Biochemist: The target is a YlxR domain-containing protein: MEPVRTCVGCRARAPRSALLRVVSIDSILVPDERATMPGRGAWVHKTPACVDTALRRRAFVRALRVSGPLDAQTLENRLNGYGNKVNGSK

The starting nanobody, numbered sequentially, is: QVQLVESGGGLVQAGGSLRLSCAASGFTDPVLLTGWYRQAPGKEREFVAAITSRGGSTYYADSVKGRFTISRDNAKNTVYLQMNSLKPEDTAVYYCAVNELDLDGPYVLYDYWGQGTQVTVSS

Predicted complex (target, then binder):
Amino acid sequence: MEPVRTCVGCRARAPRSALLRVVSIDSILVPDERATMPGRGAWVHKTPACVDTALRRRAFVRALRVSGPLDAQTLENRLNGYGNKVNGSK
Amino acid sequence: QVQLVESGGGLVQAGGSLRLSCAASGFTDPVLLTGWYRQAPGKEREFVAAITSRGGSTYYADSVKGRFTISRDNAKNTVYLQMNSLKPEDTAVYYCAVNELDLDGPYVLYDYWGQGTQVTVSS
């Protein structure tokens, strides 16, 4: 049974596979595609609408329990098709 | 050519200590996070510890807090994991992992892994 999480944007529940884990590292919102990065995570639908709603409502600040401001450029680029590339071995 | 070289593994008795090293080279973009993960036979890989390059913040799995210390030597481009009070359940292959983020460019996140170093803790 796949775990269910709540999207911090639209607040709907969804399976983990439908959501993107986001963490804060050095005040940067980082998409954690494999859910392997340390720290507290927030879950959001992989859509600009949910990410924009979460940013506008400061949902990441609250969910991640961090002080702002947060750099959202990497997260926004991921949703706009500029890749979060996973590079294992060459 | 990006390279991550782990070293410092070996056989040690319970209660002993080891220091792992992760030497990194060949990165053209800033490193965001360097961490250690471990995998015992038949088990899923688990997070152990990580350190950020910019802020020097450290993260530890609950199972290693107070026993392991992660540190960074920027001059040598090397991250260390000091492992004290070792237990048989710490036995695993330990992997160094690096997250690279181009903060001056397209903000692409890259994920790199070392080949692993064996740590065996005998009772």
């Amino acid at each position: 049974m796949e775990p269910v999480r709540t999207c911090v944007g639209c607040r709907a529940r969804a399976p983990r596979s439908a959501l993107l884990r986001v963490v804060s590292i050095d005040s940067i919102l980082v998409p954690d595609e494999r859910a392997t990065m340390p720290g507290r995570g927030a879950w959001v639908h992989k859509t600009p609408a949910c990410v924009d709603t979460a940013l506008r409502r400061r949902a990441f600040v609250r969910a991640l329990r961090v002080s702002g401001p947060l750099d959202a450029q990497t997260l926004e680029n991921r949703l706009n098709g500029y890749g979060n590339k996973v590079n294992g071995s060459k | 050519q990006v390279q991550l070289v782990e070293s410092g593994g070996g056989l040690v008795q319970a209660g002993g200590s080891l220091r792992l090293s992760c030497a990194a080279s060949g990165f053209t973009d800033p490193v965001l996070l360097t961490g250690w993960y471990r995998q015992a036979p038949g088990k899923e890989r688990e997070f152990v510890a990580a350190i950020t390059s910019r802020g020097g913040s450290t993260y530890y799995a609950d199972s290693v807090k107070g026993r392991f210390t992660i540190s960074r030597d920027n001059a040598k481009n090397t991250v260390y994991l000091q492992m004290n009070s070792l237990k048989p359940e710490d036995t695993a292959v330990y992997y160094c992992a690096v997250n690279e983020l181009d903060l001056d460019g397209p903000y692409v996140l890259y994920d790199y892994w070392g080949q692993g170093t064996q740590v065996t803790v005998s009772s």

All structures and binding effects discussed here are computed, not measured.

The first trial changes the nanobody by Leu101→Phe/Tyr112→Phe, both in CDR3. What happens?

Structural biologist: Leu101 rests against the target's Ile28 and Thr74, while Tyr112 grazes its Asn87, Gly88 and Lys90. The pair is predicted to be harmful, so the starting design remains the baseline. No reliable binding arrangement emerges, leaving no contacts to explain why.

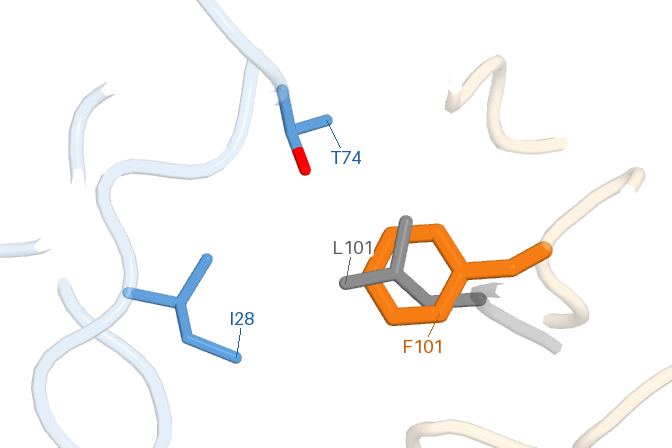
Leu101→Phe beside target Ile28 and Thr74, with the old side chain gray, the new one orange and target residues blue. In every panel, a dashed line is a polar contact in that particular model; the description keeps to bonds found in a majority of the models.

Biochemist: What about Gly55→Arg/Asp111→Glu?

Structural biologist: Gly55, in CDR2, hydrogen-bonds through its backbone to target Asp26. Asp111, in CDR3, touches target Val86 and pairs with the backbone of Asn87 and Gly88. These changes are predicted to be helpful and become the baseline. Arg55 keeps its bond, lies against Asp26 and adds a hydrogen bond to target Ser27. Glu111 forms a salt bridge with target Arg34, and its backbone partners become Lys85 and Asn87. Added polar contacts at either site could explain the gain.

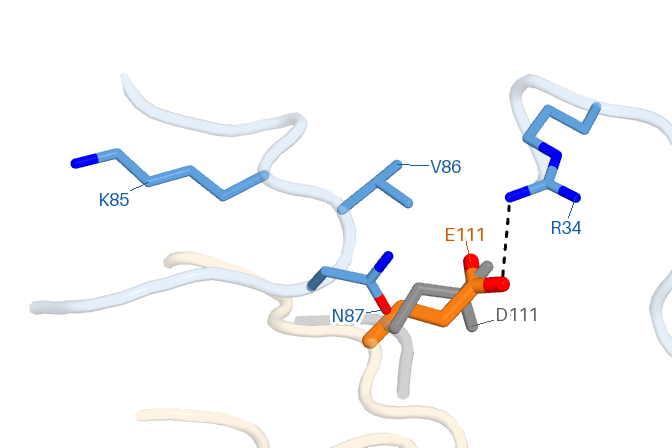
Asp111→Glu with target Arg34, Lys85, Val86 and Asn87.

Biochemist: How does Tyr107→Phe/Glu111→Asp fare?

Structural biologist: Tyr107, in CDR3, leans on the target's helical Gln73, Thr74 and Asn77, and Glu111 has the contacts just described. The trial is predicted to be harmless but no improvement, so the baseline stands. The binder shifts, placing Phe107 against target Asn77 and Arg78. Asp111 still reaches Arg34 but loses the backbone pairing. New contacts with target Val30 and Met37 may compensate.

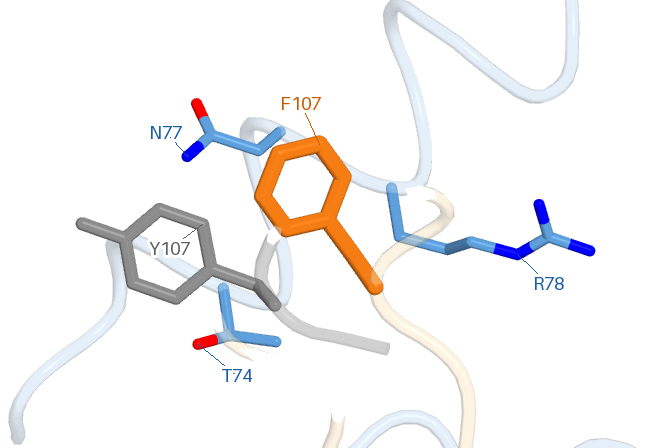
Tyr107→Phe near target Thr74, Asn77 and Arg78, with the old binder overlaid on the new pose.

Biochemist: And Thr52→Ser/Pro106→Gly?

Structural biologist: Thr52, in CDR2, touches target Ile25 and hydrogen-bonds to Asp26. The backbone of Pro106, in CDR3, bonds to target Asn77. The prediction is a helpful effect, and both changes carry forward. Both hydrogen bonds survive, and the binder's Leu33 and Tyr59 now meet Ile25 in place of residue 52. A smaller side chain may let these neighbors settle closer, or glycine may relax CDR3.

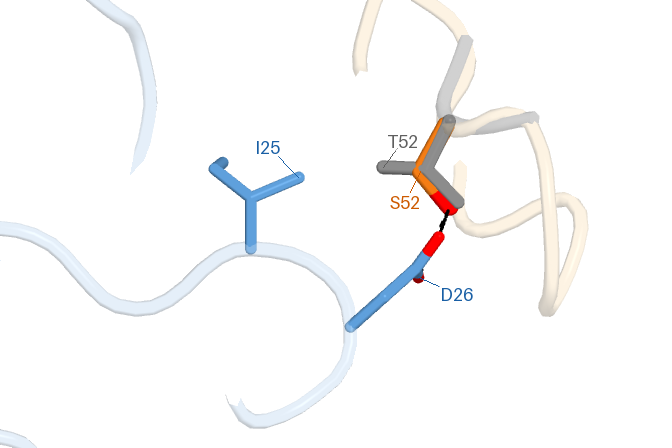
Thr52→Ser beside target Ile25 and Asp26.

Biochemist: What comes of Tyr59→Ile/Tyr107→Ala?

Structural biologist: Tyr59, in CDR2, covers target Ile25, Pro38 and Gly39, while Tyr107 contacts target Gln73 and Thr74. Together the changes are predicted to be harmful. Ile59 reaches only Pro38 and Ala107 only Thr74, and a salt bridge to target Lys90 and the bond to Asn77 disappear. Losing the broad ring at 59 plausibly contributes, though the trial does not isolate it.

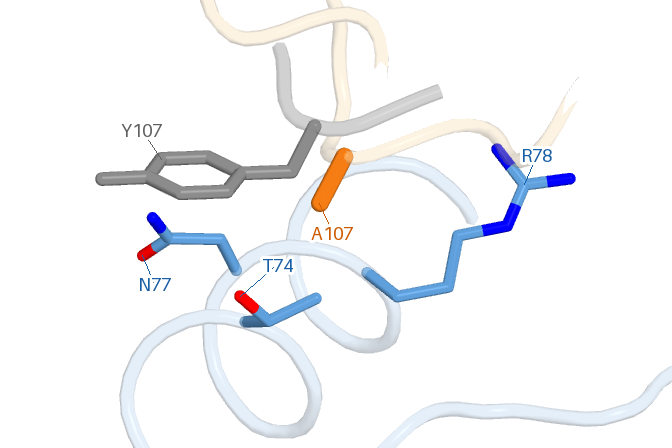
Tyr107→Ala near target Thr74, Asn77 and Arg78, with the old binder overlaid on the new pose.

Biochemist: What does Arg55→Lys/Tyr110→Gly do?

Structural biologist: Arg55 engages target Asp26 and Ser27, and Tyr110, in CDR3, lies against target Lys90. This pair comes out harmless in the predictions, leaving the baseline unchanged. Lys55, also long and positive, reproduces arginine's contacts. Gly110 only brushes target Lys85, but the binder's Asp102 gains a salt bridge to that lysine and its Val108 meets target Asn84, perhaps offsetting the missing ring.

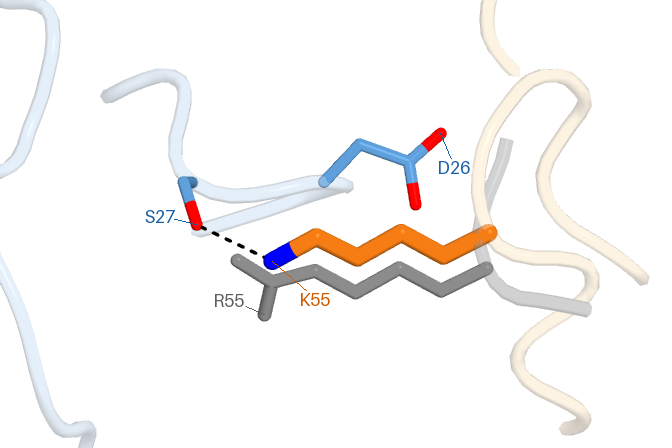
Arg55→Lys with target Asp26 and Ser27.

Biochemist: How about Arg54→Leu/Tyr112→Gln?

Structural biologist: Arg54, in CDR2, sits against target Asp26 and bonds to it through the backbone, while Tyr112 skims target Lys90. The predicted effect is harmful. Leu54 keeps both contacts, Gln112 has no stable partner, and the binder shifts, its Asp29, Glu100 and Tyr110 releasing Lys90. Removing a positive charge beside Asp26 might matter, but the contacts do not settle the cause.

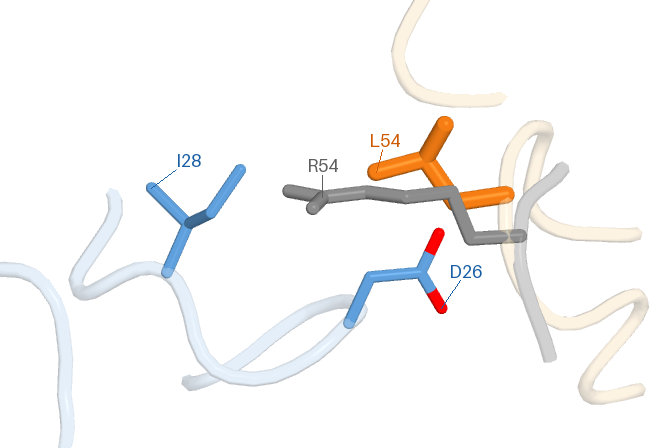
Arg54→Leu beside target Asp26 and Ile28.

Biochemist: And Tyr107→Gly/Val108→Lys, side by side in CDR3?

Structural biologist: Tyr107 contacts target Gln73 and Thr74, whereas Val108 has no consistent partner. The changes are predicted to be harmless, though they are not kept. In a shifted pose, both new residues touch the target only lightly. The binder's Gly106 pairs with the backbone of target Arg78, and its Leu32 and Leu33 pick up target Val30 and Met37, which may make up for the ring.

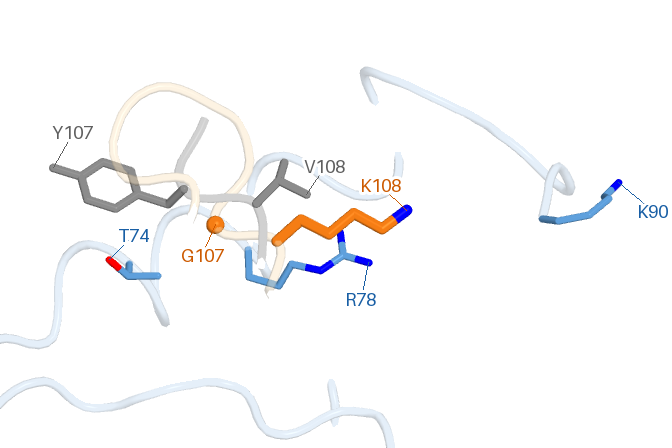
Tyr107→Gly/Val108→Lys near target Thr74, Arg78 and Lys90, with the old binder overlaid on the new pose.

Biochemist: What happens with Arg54→Lys/Tyr107→Asn?

Structural biologist: Arg54 adjoins target Asp26, and Tyr107 meets target Gln73 and Thr74, with a backbone bond to the latter. The prediction is neutral, so the baseline holds. Lys54 and Asn107 preserve those contacts, suggesting that neither original side chain is essential. The binder's Asp29, Glu100 and Tyr110 again release target Lys90, so that loss alone is unlikely to explain the Arg54→Leu/Tyr112→Gln result.

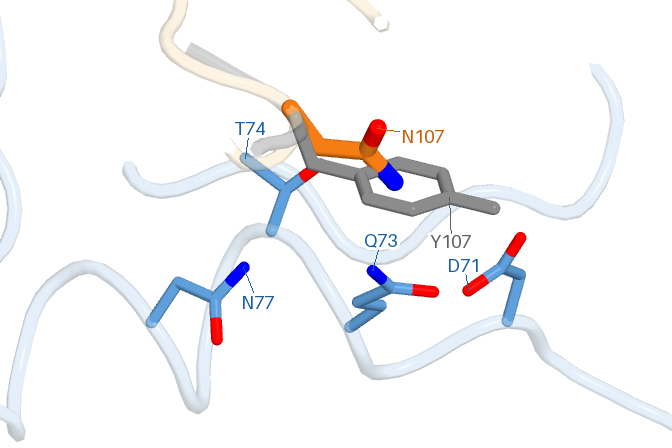
Tyr107→Asn with target Asp71, Gln73, Thr74 and Asn77.

Biochemist: What is the effect of Thr28→Leu/Asn99→Gly?

Structural biologist: Thr28, in CDR1, just grazes target Lys90, as Asn99, in CDR3, does target Met37. The pair is predicted to be very harmful, and no dependable pose is found. Such faint original contacts do not explain this. Glycine might loosen the base of CDR3, or the threonine might help shape CDR1.

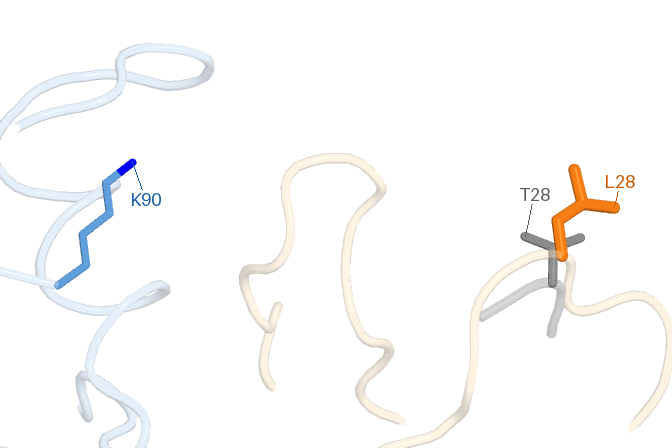
Thr28→Leu beside target Lys90.

Biochemist: And Tyr59→Arg/Asn99→Tyr?

Structural biologist: Tyr59 spans target Ile25, Pro38 and Gly39, and Asn99 hardly reaches target Met37. The predictions mark this trial as harmful. Tyr99 rests on Met37 and hydrogen-bonds to the backbone of target Thr36, but Arg59 only skims Pro38 and Gly39, and contacts elsewhere rearrange. A flexible, charged side chain is probably a poor substitute for a ring on this nonpolar patch, although Tyr99 could share the blame.

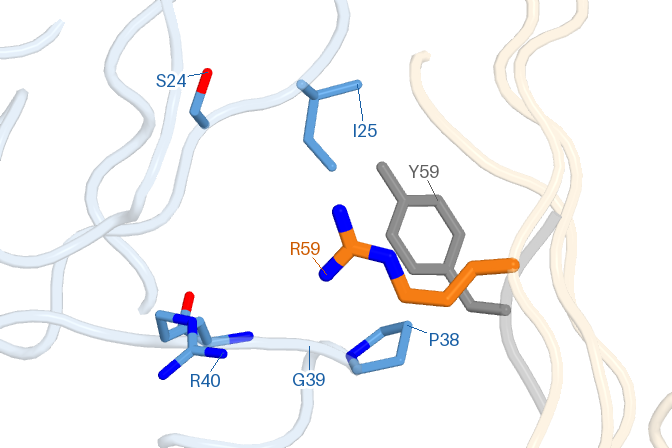
Tyr59→Arg with target Ser24, Ile25, Pro38, Gly39 and Arg40.

Biochemist: How does Leu33→Phe/Gly106→Glu compare with the baseline?

Structural biologist: Leu33, in CDR1, touches target Ile25 and Pro38, and Gly106 makes its backbone bond to target Asn77. A harmful effect is predicted. Glu106 keeps the bond and Phe33 adds target Met37, but the binder's Tyr59 loses Ile25 and its Leu109 loses target Val30. The larger ring may displace neighbors, or glutamate may suit the CDR3 loop poorly.

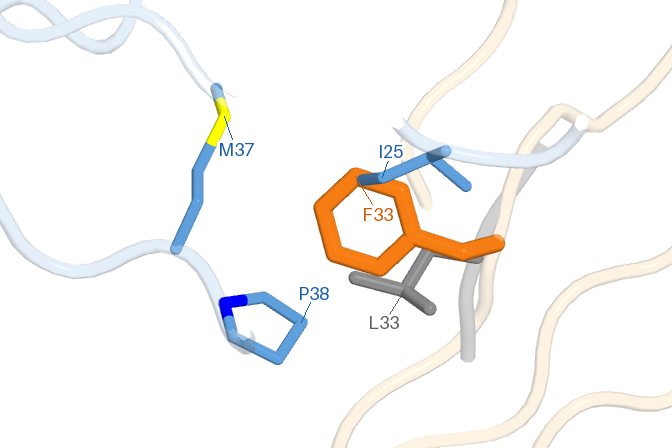
Leu33→Phe beside target Ile25, Met37 and Pro38.

Biochemist: What about Leu32→Lys/Ser57→Lys?

Structural biologist: Leu32, in CDR1, sits against target Ile25, while Ser57, in CDR2, brushes target Asp26. The two lysines are predicted to be harmful. Lys32 scarcely meets Ile25, Lys57 finds no lasting partner, and the binder's Tyr59 also comes off Ile25. Placing a charge beside that hydrophobic residue is a likely cost, though the changes are not tested separately.

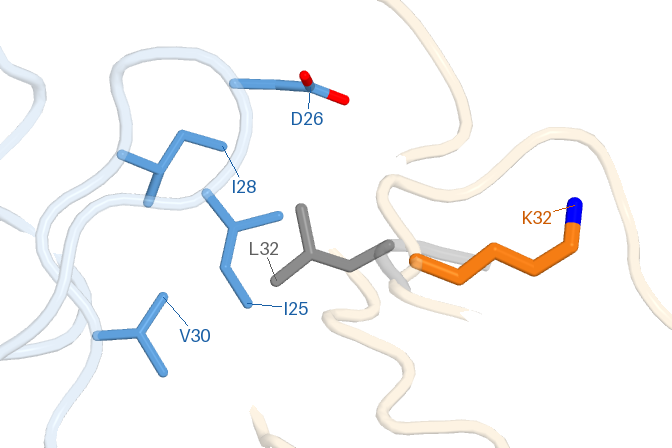
Leu32→Lys with target Ile25, Asp26, Ile28 and Val30.

Biochemist: And Ser53→Phe/Leu109→Pro?

Structural biologist: Ser53, in CDR2, lightly touches target Asp26, and Leu109, in CDR3, rests on target Val30. This combination is predicted to be harmful. Phe53 gains no contact, while Pro109 leaves Val30 and merely grazes target Pro31. Proline has less reach and no backbone NH, so it may disturb both the hydrophobic contact and the local backbone. Bulk at 53 could also contribute.

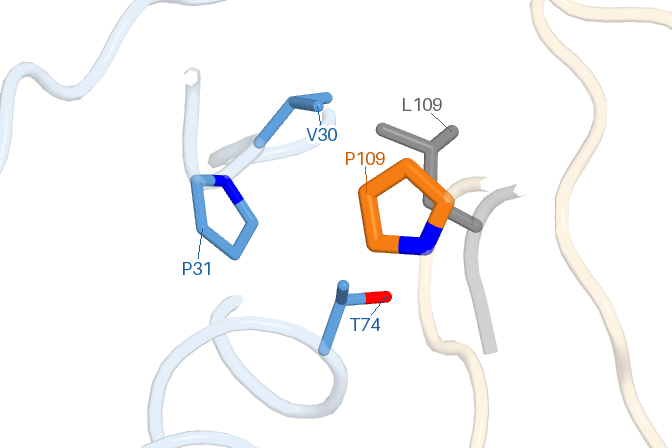
Leu109→Pro near target Val30, Pro31 and Thr74.

Biochemist: What follows from Thr28→Val/Tyr59→Ser?

Structural biologist: Thr28 has its glancing contact with target Lys90, and Tyr59 covers target Ile25, Pro38 and Gly39. The predicted outcome is very harmful. Val28 has no stable contact, and Ser59 retains only Pro38. Serine probably leaves much of the patch uncovered. However, both trials replacing Thr28 fare very badly, so that threonine may matter more than its contacts suggest.

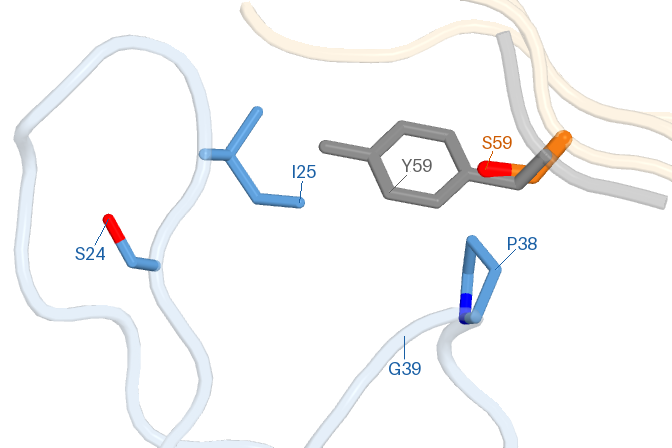
Tyr59→Ser with target Ser24, Ile25, Pro38 and Gly39.

Biochemist: How about Tyr59→Phe/Gly106→Asn?

Structural biologist: Tyr59 lies on that same patch, and Gly106 bonds to target Asn77. The swap is predicted to be harmless, without displacing the baseline. Phe59 preserves tyrosine's contacts, suggesting that the ring matters more than the hydroxyl. Asn106 keeps the backbone bond and also touches target Tyr82.

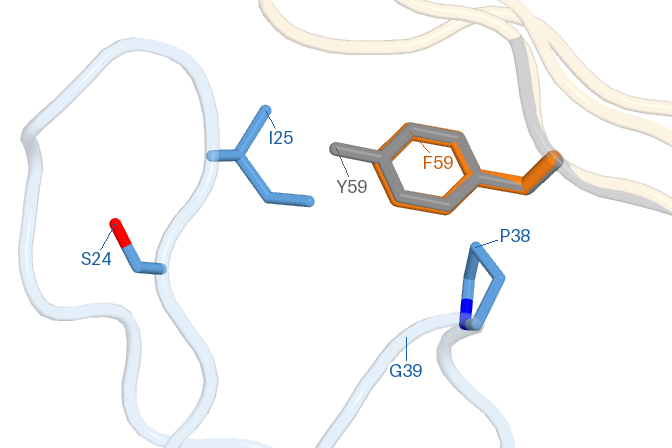
Tyr59→Phe with target Ser24, Ile25, Pro38 and Gly39.

Biochemist: What does Ser52→Tyr/Ser53→Lys do?

Structural biologist: Ser52 hydrogen-bonds to target Asp26, which Ser53 only brushes. These changes are predicted to be severely harmful. No trustworthy pose remains to inspect, but two large side chains may simply not fit where CDR2 approaches the target's loop.

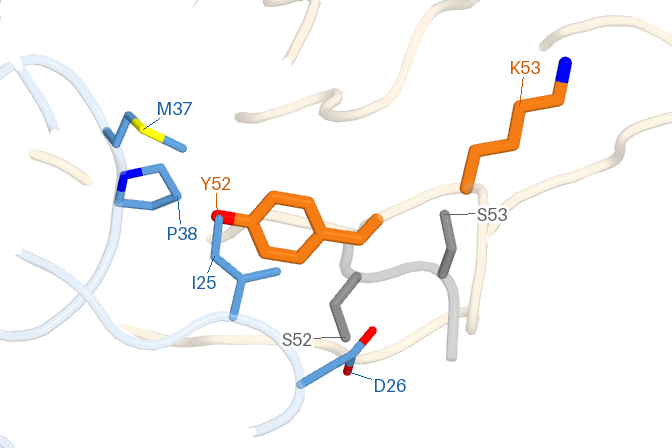
Ser52→Tyr/Ser53→Lys near target Ile25, Asp26, Met37 and Pro38.

Biochemist: And Ser57→Thr/Gly105→Arg?

Structural biologist: Ser57 skims target Asp26, and Gly105, in CDR3, has no steady partner. The pair is predicted to be helpful and becomes the baseline. Thr57 remains peripheral, while Arg105 lies along target Lys90 and hydrogen-bonds to its backbone. Arginine's long reach to the end of the target chain is a plausible reason, although a contribution from Thr57 cannot be excluded.

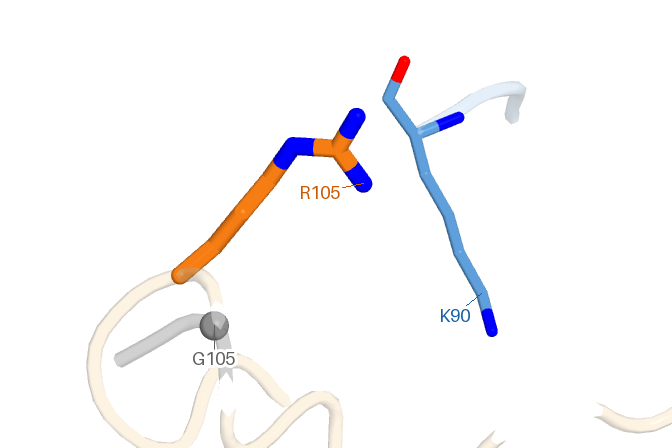
Gly105→Arg beside target Lys90.

Biochemist: Which design is best overall?

Structural biologist: The one carrying Thr52→Ser/Gly55→Arg/Ser57→Thr/Gly105→Arg/Pro106→Gly/Asp111→Glu. Its interface is modelled with confidence, and it is predicted to bind far better than the start.

Its sequence is: QVQLVESGGGLVQAGGSLRLSCAASGFTDPVLLTGWYRQAPGKEREFVAAISSRRGTTYYADSVKGRFTISRDNAKNTVYLQMNSLKPEDTAVYYCAVNELDLDRGYVLYEYWGQGTQVTVSS

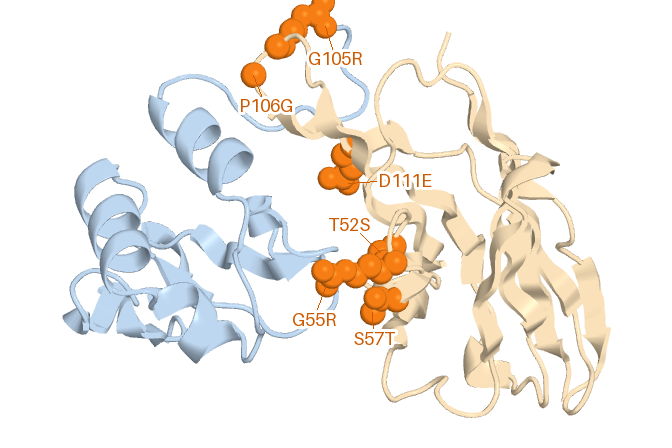
The final complex, with the target pale blue, the binder pale orange and side chains that differ from the start as orange spheres.

Biochemist: So what does this target want from a binder?

Structural biologist: Since the changes come in pairs, preferences at single positions are inferences. The predictions favor nonpolar cover for the target's Ile25, Pro38 and Gly39: leucines at binder positions 32 and 33 and an aromatic ring at 59. The framework's Phe47 joins them, with its Tyr37 on target Thr36. Around target Asp26 and Ser27, they favor small residues at binder positions 52 and 53, and arginine or lysine at 54 and 55.

In CDR3, they favor Leu101 against target Thr74, Leu109 against target Val30, and Arg105 reaching target Lys90. An acidic residue at 111 suits target Arg34, and Glu111 also pairs with the backbone of the target's tail. Binder positions 107 and 110 look more forgiving, and 106 accepts glycine or asparagine.

The predictions argue against bulk at binder positions 33, 52 and 53, a charge at 32, proline at 109 and losing the ring at 59. They also favor leaving the binder's Thr28, Asn99 and Tyr112 alone, since every trial changing one of them fares worse.